# Reshaping a minibinder for an actinomycete DNA primase

The target is DNA primase from Actinomycetes, possibly a single domain of it.

Target sequence: MTTPERRTLPDVLPGEDRAFNPAPGGAPLFVDLVPASCWFTNVRSNIAPADWDRVRRMVYGRAGNRCEACGEPARPRQKIWLEAHERWAYDEAPTDEPFASFGMPVQRLRRLVCLCTRCHETTHLGLAGLRGHHERAFDHLCAVNGWTRSEGRAHVAEANALFEERSRTEWLLDLNILLLAGIQVLPPR

Starting binder sequence: SFREAVLSIGDVSEEDAERAMELYRRAKDEGDREAYRQLVKLVPTFPKETKQKVLAVLEADFR

A model of the two together, with the target as the first chain:
């Protein structure tokens, strides 16, 4: 059985804010540490693979097939690709239903962003470090933002502090921009 | 590996290491959300370097 919503997604999902940028000082790239309490599920695990394919292709296309942080295209011979990445807001006191009635903080999917492999690696700096790539990810952060290494280190320290603070909290998950686009949200796998 | 991350520095008590490894097994192998919540509460009590190693493995495995 096929439905019309599986064919085309709008370039801006209903309720999506493409201008949403939680980075300090409005920087184009930042270390985006999703709280450990939120790692058990993600967008990809909550929607069908075909729907994720629709979402990521829409995200690449609306970005002009370029990274929205550094502006570079995919470079397959250098193993640099484009990836769709979530950008989240963390609302500790939601006023909107149904979340206000639960009395819990909410992790809200505010937009998707097209990132190249290097920018995506930088957002996951801890994972980059585990894979032996910490220095290149850190250097890339500083290069994209025009930061000194001292400014980069200060940012990483602030990102880690925020991560620890938020990881002590349990968060409800808001995927409304997908639901309002007609994408079915599945139970976590 | 998670076990290696917990044990490699040797600064986590035997009791805490055993609990962390059991919680990890239940979360990863059985999809046990409550085990995962307890693990996320336990890991911040680890010394800084071990904590960072363990969190990196959890991010790779769950996110």
């Amino acid at each position: 059985m096929t439905t019309p919503e599986r064919r085309t997604l709008p370039d801006v999902l209903p309720g999506e804010d493409r201008a949403f940028n939680p980075a300090p000082g409005g920087a184009p790239l930042f270390v985006d540490l999703v709280p450990a309490s939120c790692w058990f599920t993600n967008v990809r695990s909550n929607i069908a693979p075909a729907d994720w394919d629709r979402v990521r292709r829409m995200v690449y296309g609306r970005a002009g097939n370029r990274c929205e942080a550094c502006g570079e295209p995919a470079r397959p011979r250098q193993k640099i690709w484009l990836e769709a990445h979530e950008r989240w807001a963390y609302d500790e006191a939601p006023t909107d239903e149904p979340f206000a009635s639960f009395g819990m903080p909410v992790q809200r999917l505010r937009r998707l962003v097209c990132l190249c492999t290097r920018c995506h690696e930088t957002t996951h700096l801890g994972l980059a470090g585990l894979r032996g790539h910490h220095e290149r990810a850190f250097d890339h952060l500083c290069a994209v933002n025009g930061w000194t290494r001292s400014e980069g280190r200060a940012h990483v320290a602030e990102a880690n502090a925020l991560f620890e603070e938020r990881s002590r909290t349990e968060w409800l998950l808001d995927l409304n921009i997908l639901l309002l686009a007609g994408i079915q949200v599945l139970p976590p796998r | 590996s998670f076990r290696e991350a917990v044990l490699s520095i040797g600064d986590v008590s035997e009791e805490d290491a055993e609990r962390a490894m059991e919680l990890y097994r239940r979360a990863k192998d059985e999809g046990d959300r409550e085990a995962y919540r307890q693990l996320v509460k336990l890991v911040p009590t680890f010394p800084k370097e071990t904590k960072q190693k363990v969190l990196a493995v959890l991010e790779a495995d769950f996110r």

None of these binders has been made or tested, so every structure and binding effect here is a prediction.

## 1. What does A56Y do beside the target's L130?

The binder's A56, in helix 4, rests against the target's L130. With tyrosine there, the design ranks worse than the start. The variant has no reliable modelled placement, so it is only an inference that the ring is too bulky for this spot.

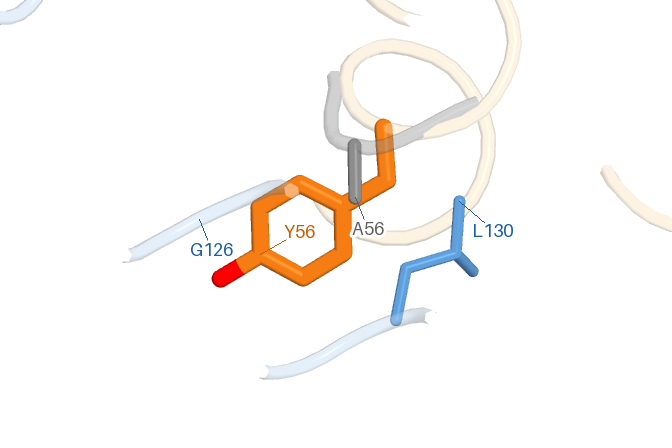
A56Y near target G126 and L130, with the old side chain in gray, the new one in orange and target residues in blue. Here and below, any dashes link polar atoms that lie close in one sampled model; the description keeps to bonds found in a majority of the models.

## 2. What happens when E59V removes a charge?

E59, also in the binder's helix 4, lies against target W39 and hydrogen-bonds to target H124. Valine is predicted to weaken binding greatly. Its contacts are uncertain, but a short hydrocarbon side chain cannot make that hydrogen bond, which may explain the loss.

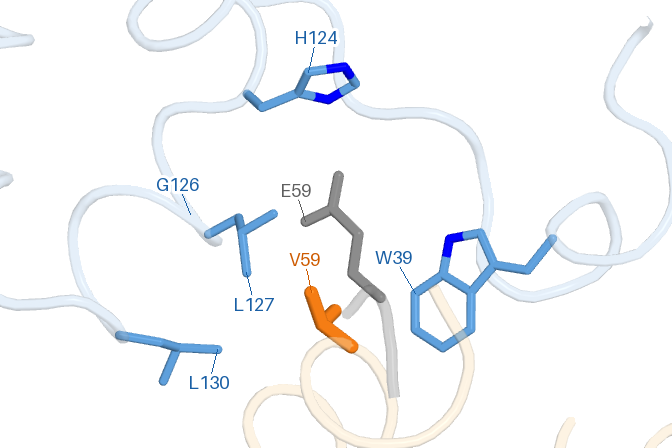
E59V with target W39, H124, L127 and L130.

## 3. How do R33M and A60F fare together?

The binder's R33, in helix 3, touches target F40 and P188, while its A60, in helix 4, only grazes target L127. The pair underperforms the start in silico. No dependable arrangement of the complex emerges, and either the lost charge or the added ring could be responsible.

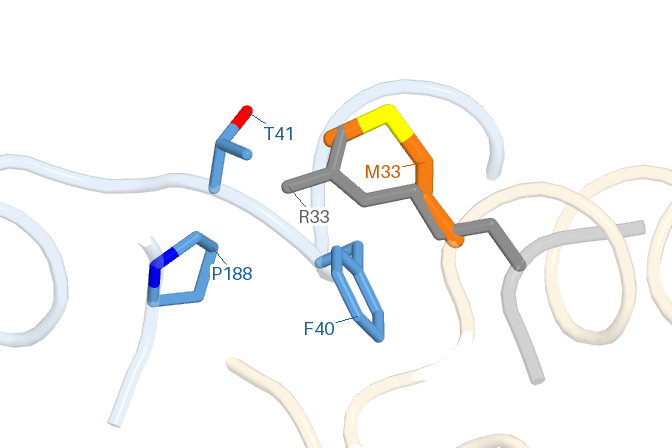
R33M beside target F40, T41 and P188.

## 4. What does R33I do on its own?

This step changes only the arginine that meets target F40 and P188. The modelled interaction gets much weaker, and the binder cannot be placed with confidence. Isoleucine branches close to the backbone and may lack the reach of arginine.

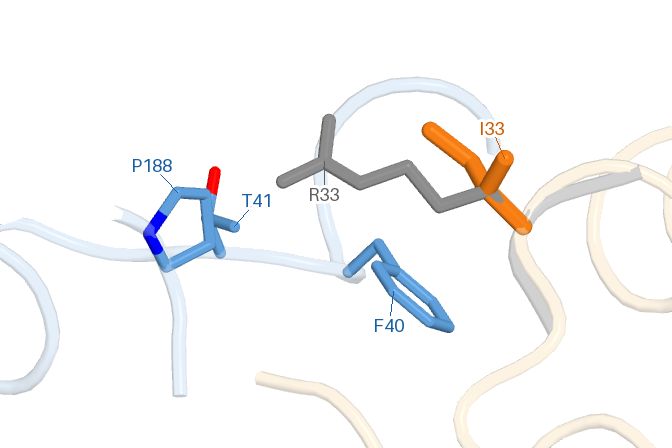
R33I, laid onto the earlier design's pose, with target F40, T41 and P188.

## 5. How does A56L compare with alanine?

Leucine replaces the binder alanine next to target L130. This variant is expected to be a weaker binder than the start, and its position on the target is unresolved. Since tyrosine also loses ground, the site probably favors a small side chain.

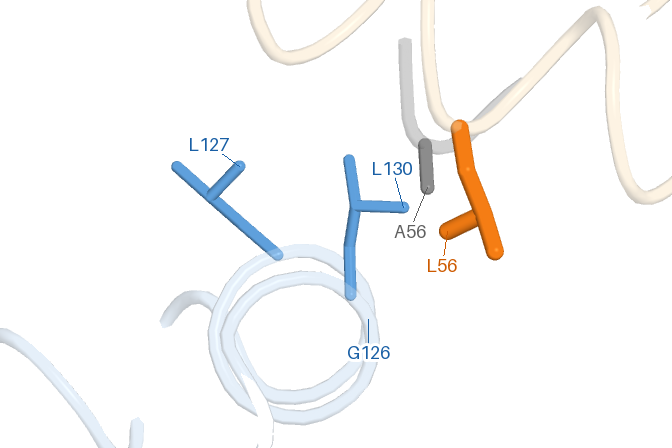
A56L near target G126, L127 and L130.

## 6. What comes of pairing V43T with R63K?

The binder's V43, in helix 3, has no lasting contact with the target. Its terminal R63 touches target V34, W39 and H124, and hydrogen-bonds to that histidine. The variant ranks about the same, so the start remains the best design so far.

T43 makes no steady contact either, and K63 keeps only W39. The arginine's other contacts may therefore contribute little.

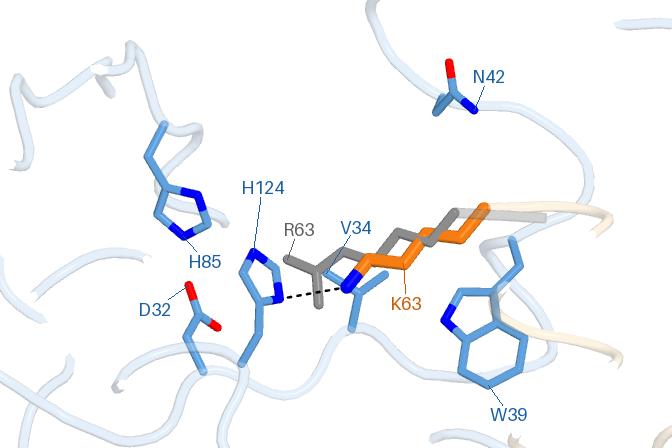
R63K with target V34, W39, N42 and H124.

## 7. What is the effect of V40W?

V40, in the binder's helix 3, sits against target A36 and S37. Tryptophan here ranks far worse than the start. There is no trustworthy structure to inspect, but a double ring plausibly crowds a place where the binder comes close to a target helix.

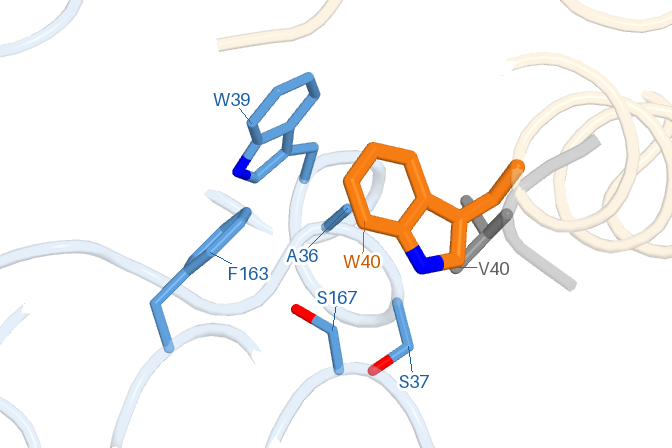
V40W among target A36, S37, W39 and F163.

## 8. How does F62W change the interaction?

The binder's F62, in helix 4, meets two aromatic target residues, W39 and F40. The replacement is predicted to weaken binding sharply, and it leaves the binding geometry in doubt. Being aromatic is apparently not enough, and tryptophan may be the wrong size or shape.

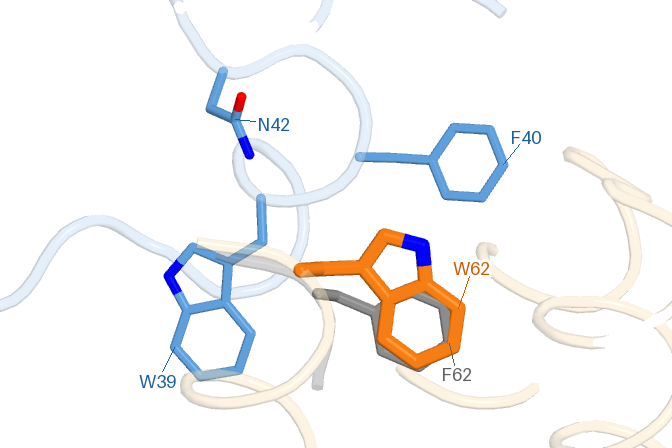
F62W beside target W39, F40 and N42.

## 9. What follows from Y36M?

In helix 3, the binder's Y36 leans on target F40 and hydrogen-bonds to the backbone of target A36. With methionine, the modelled interaction gets weaker. The new contacts cannot be assigned, though losing both the ring and its hydroxyl is a likely cause.

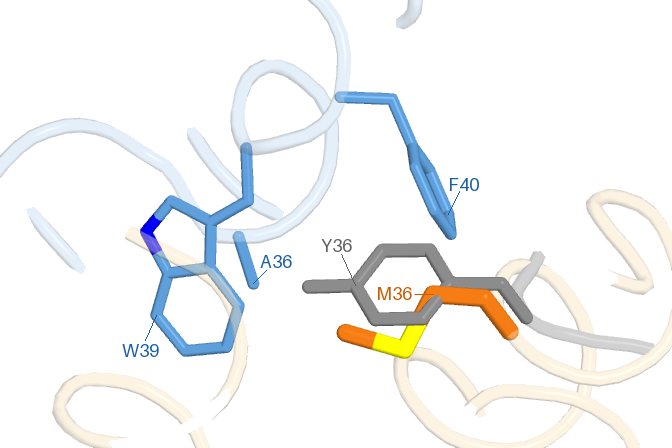
Y36M with target A36, W39 and F40.

## 10. What do L58M and R63Q do in combination?

The binder's L58, in helix 4, touches target W39, while its R63 contacts target V34, W39 and H124. The double replacement outperforms the start in silico by a wide margin and becomes the best design so far.

M58 still lies against W39. Q63 keeps V34 and W39, and hydrogen-bonds to W39 in place of H124. A flexible methionine and a neutral amide may fit better around this tryptophan, but neither can be credited separately. Both are carried forward.

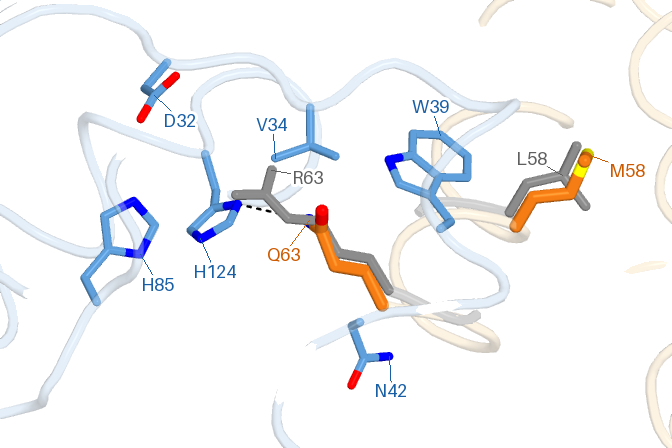
R63Q and L58M near target V34, W39, N42 and H124.

## 11. Where does R33L rank?

In the best design so far, the binder's R33 rests on target F40. Leucine in its place ranks far worse, with no convincing fit to the target. Methionine, isoleucine and leucine have now all appeared here in losing variants, suggesting that arginine's length or charge matters.

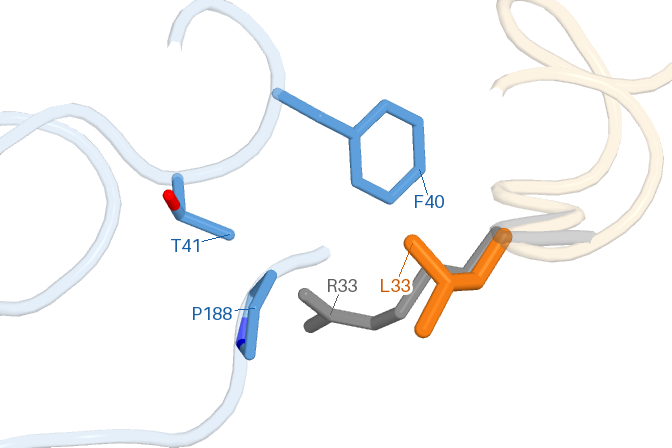
R33L, superimposed on the earlier design's pose, with target F40, T41 and P188.

## 12. How do the charge changes K51A and E59R play out?

The binder's K51, in helix 4, forms a salt bridge with target E164, and its E59 touches target W39 and hydrogen-bonds to H124. The variant is expected to be a much weaker binder than the best design so far.

A51 has no steady partner. R59 reaches target W39, G126, L127 and L130 but lacks the H124 bond. Elsewhere, binder R33 gains target P188, while A56 loses L130, M58 loses W39 and F62 loses a backbone hydrogen bond to N42. The lost polar links and disturbed neighbors could both matter, and the two replacements cannot be separated.

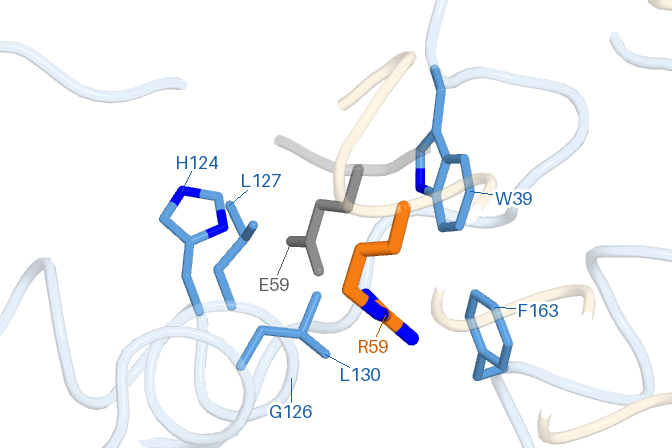
E59R among target W39, H124, G126, L127 and L130.

## 13. What does a ring do in L55F?

In the best design so far, the binder's L55, in helix 4, contacts target F163. Phenylalanine is predicted to strengthen binding, and it is kept.

F55 touches target A36 and W39 as well as F163, so its broad ring probably fills out this largely aromatic patch. Binder K51 also settles against target E164 and binder V57 against L130, while Q63 lets go of target V34.

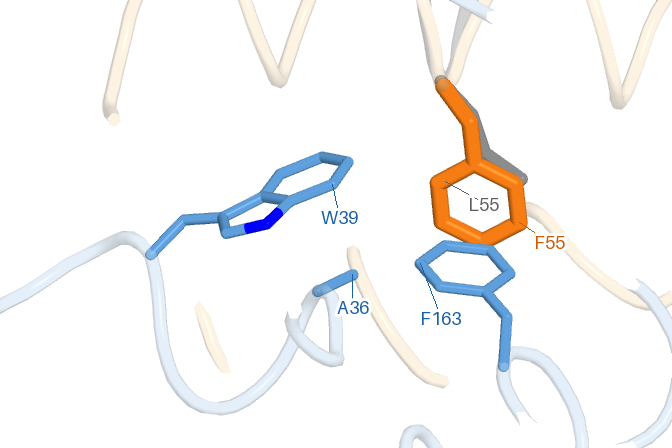
L55F with target A36, W39 and F163.

## 14. What happens when D32S accompanies E59V?

The binder's loop residue D32 only brushes target F40. Its E59 now touches target W39 and L127 and still hydrogen-bonds to H124. The modelled interaction gets far weaker, and the pair is dropped.

The binder shifts, with V59 meeting target F163 and S32 skimming W39. Binder R33 and Y36 move from target F40 to W39, F55 loses W39, and F62 gains a backbone-to-backbone hydrogen bond with F40. Given step 2, E59V is the likelier cause, perhaps because the H124 bond holds the binder in register.

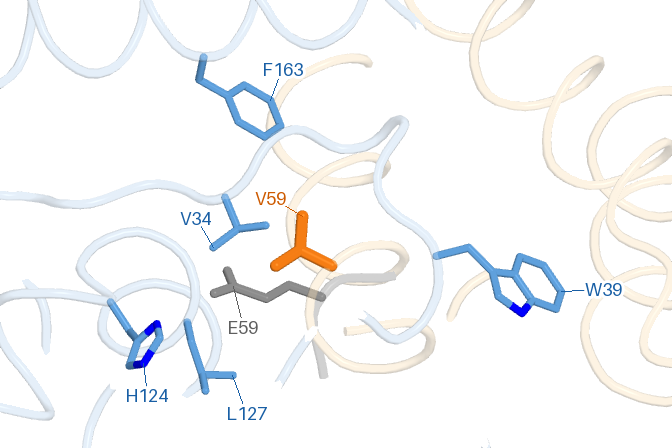
E59V near target W39, H124, L127 and F163.

## 15. How does F55I compare with the ring?

The binder's F55 spans target A36, W39 and F163. Isoleucine heavily underperforms it in silico. I55 reaches only F163, and binder K51 no longer nestles against target E164. Both leucine and isoleucine trail phenylalanine, which suggests that this patch suits a broad, flat side chain.

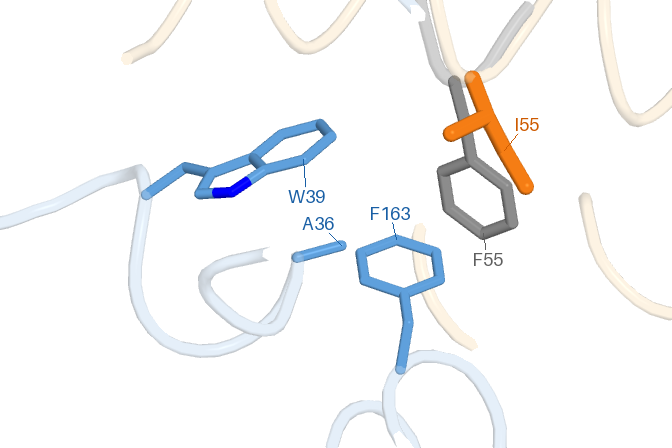
F55I beside target A36, W39 and F163.

## 16. What do G31M and Q63Y do from the loops?

The binder's G31 makes only glancing contact with target F40, and its Q63 touches target W39. Predicted binding stays about level, and neither replacement is kept.

M31 reaches target R189. Y63 contacts target V34, W39, N42 and H124, with a backbone hydrogen bond to N42. The contacts alone do not explain why this wider footprint brings no gain.

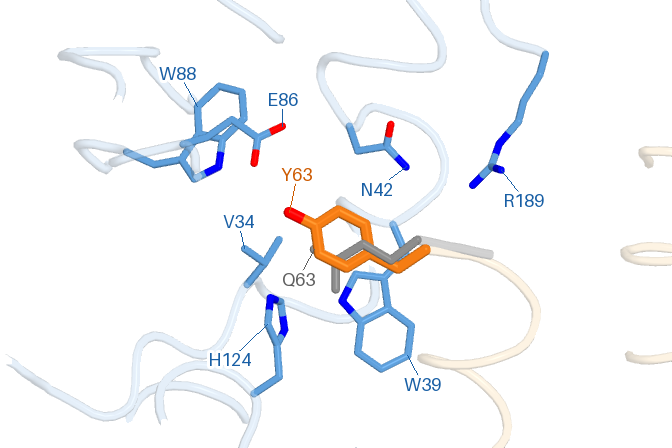
Q63Y with target V34, W39, N42 and H124.

## 17. How does G31I fare alone?

Isoleucine replaces the same binder glycine at the fringe of target F40. The variant ranks about equal to the best design so far, so glycine stays. Like methionine, I31 touches target R189. That residue ends the target sequence shown and may be too mobile to offer much grip.

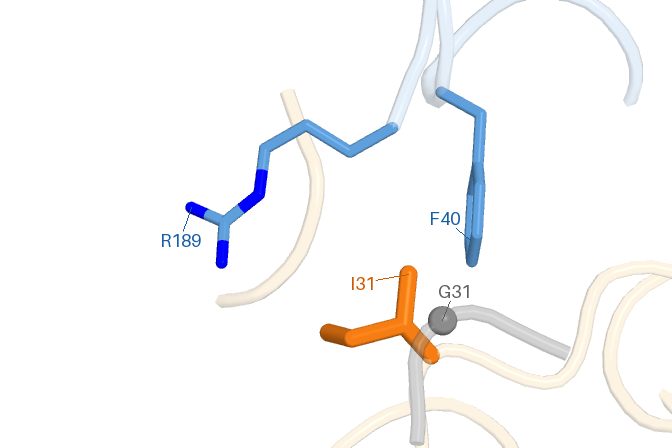
G31I near target F40 and R189.

## 18. What does P44L do in helix 3?

The binder's P44 has no consistent contact with the target. With leucine, the modelled interaction gets stronger, and the replacement is kept.

L44 lies against target E164, S167 and R168, probably using the nonpolar stretches of these polar side chains. Removing a proline may also steady the binder's helix.

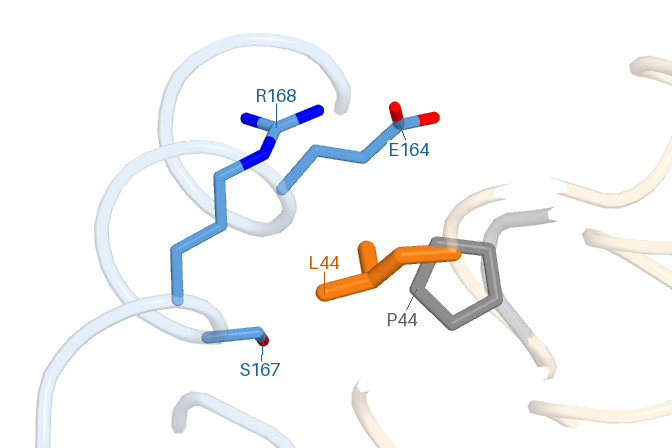
P44L with target E164, S167 and R168.

## What this target wants from a binder

The best design overall carries P44L, L55F, L58M and R63Q. It ranks far better than the start, and its interface is predicted with confidence.

Final binder sequence: SFREAVLSIGDVSEEDAERAMELYRRAKDEGDREAYRQLVKLVLTFPKETKQKVFAVMEADFQ

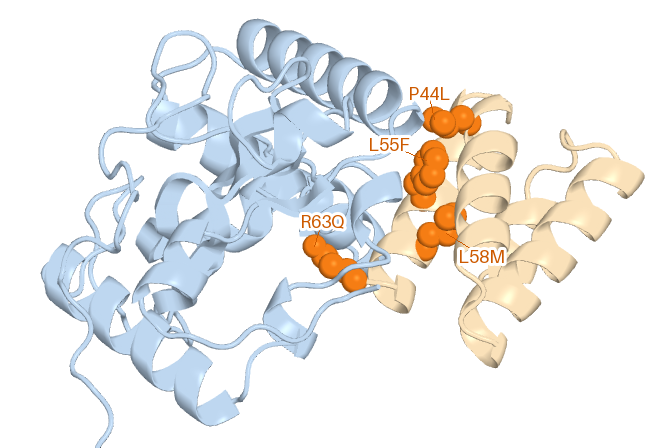
The whole final complex, with the target in pale blue, the binder in pale orange and side chains that differ from the start as orange spheres.

The predictions favor a binder that lays helices 3 and 4 over the target's aromatic W39, F40 and F163. In helix 4, they favor phenylalanine at 55 to span target A36, W39 and F163, phenylalanine at 62 against F40, and a small alanine at 56, which joins V57 beside target L130. Glutamate at 59 supplies the hydrogen bond to target H124. Lysine at 51 pairs with target E164, though its contribution is never isolated. Methionine at 58, against target W39, and glutamine at 63 are favored as a pair.

In helix 3, the preferred residues are arginine at 33 against target F40, tyrosine at 36 to bond with the backbone of target A36, a compact valine at 40, and leucine at 44 against target E164, S167 and R168. Binder R37 forms a salt bridge with target E170 but is never varied.

The predictions argue against extra bulk at binder positions 40, 56 and 62, aliphatic residues in place of R33, giving up the rings at 36 and 55, and replacing E59. Added contacts from position 31, or from a tyrosine at 63, bring no computed gain in the variants tried.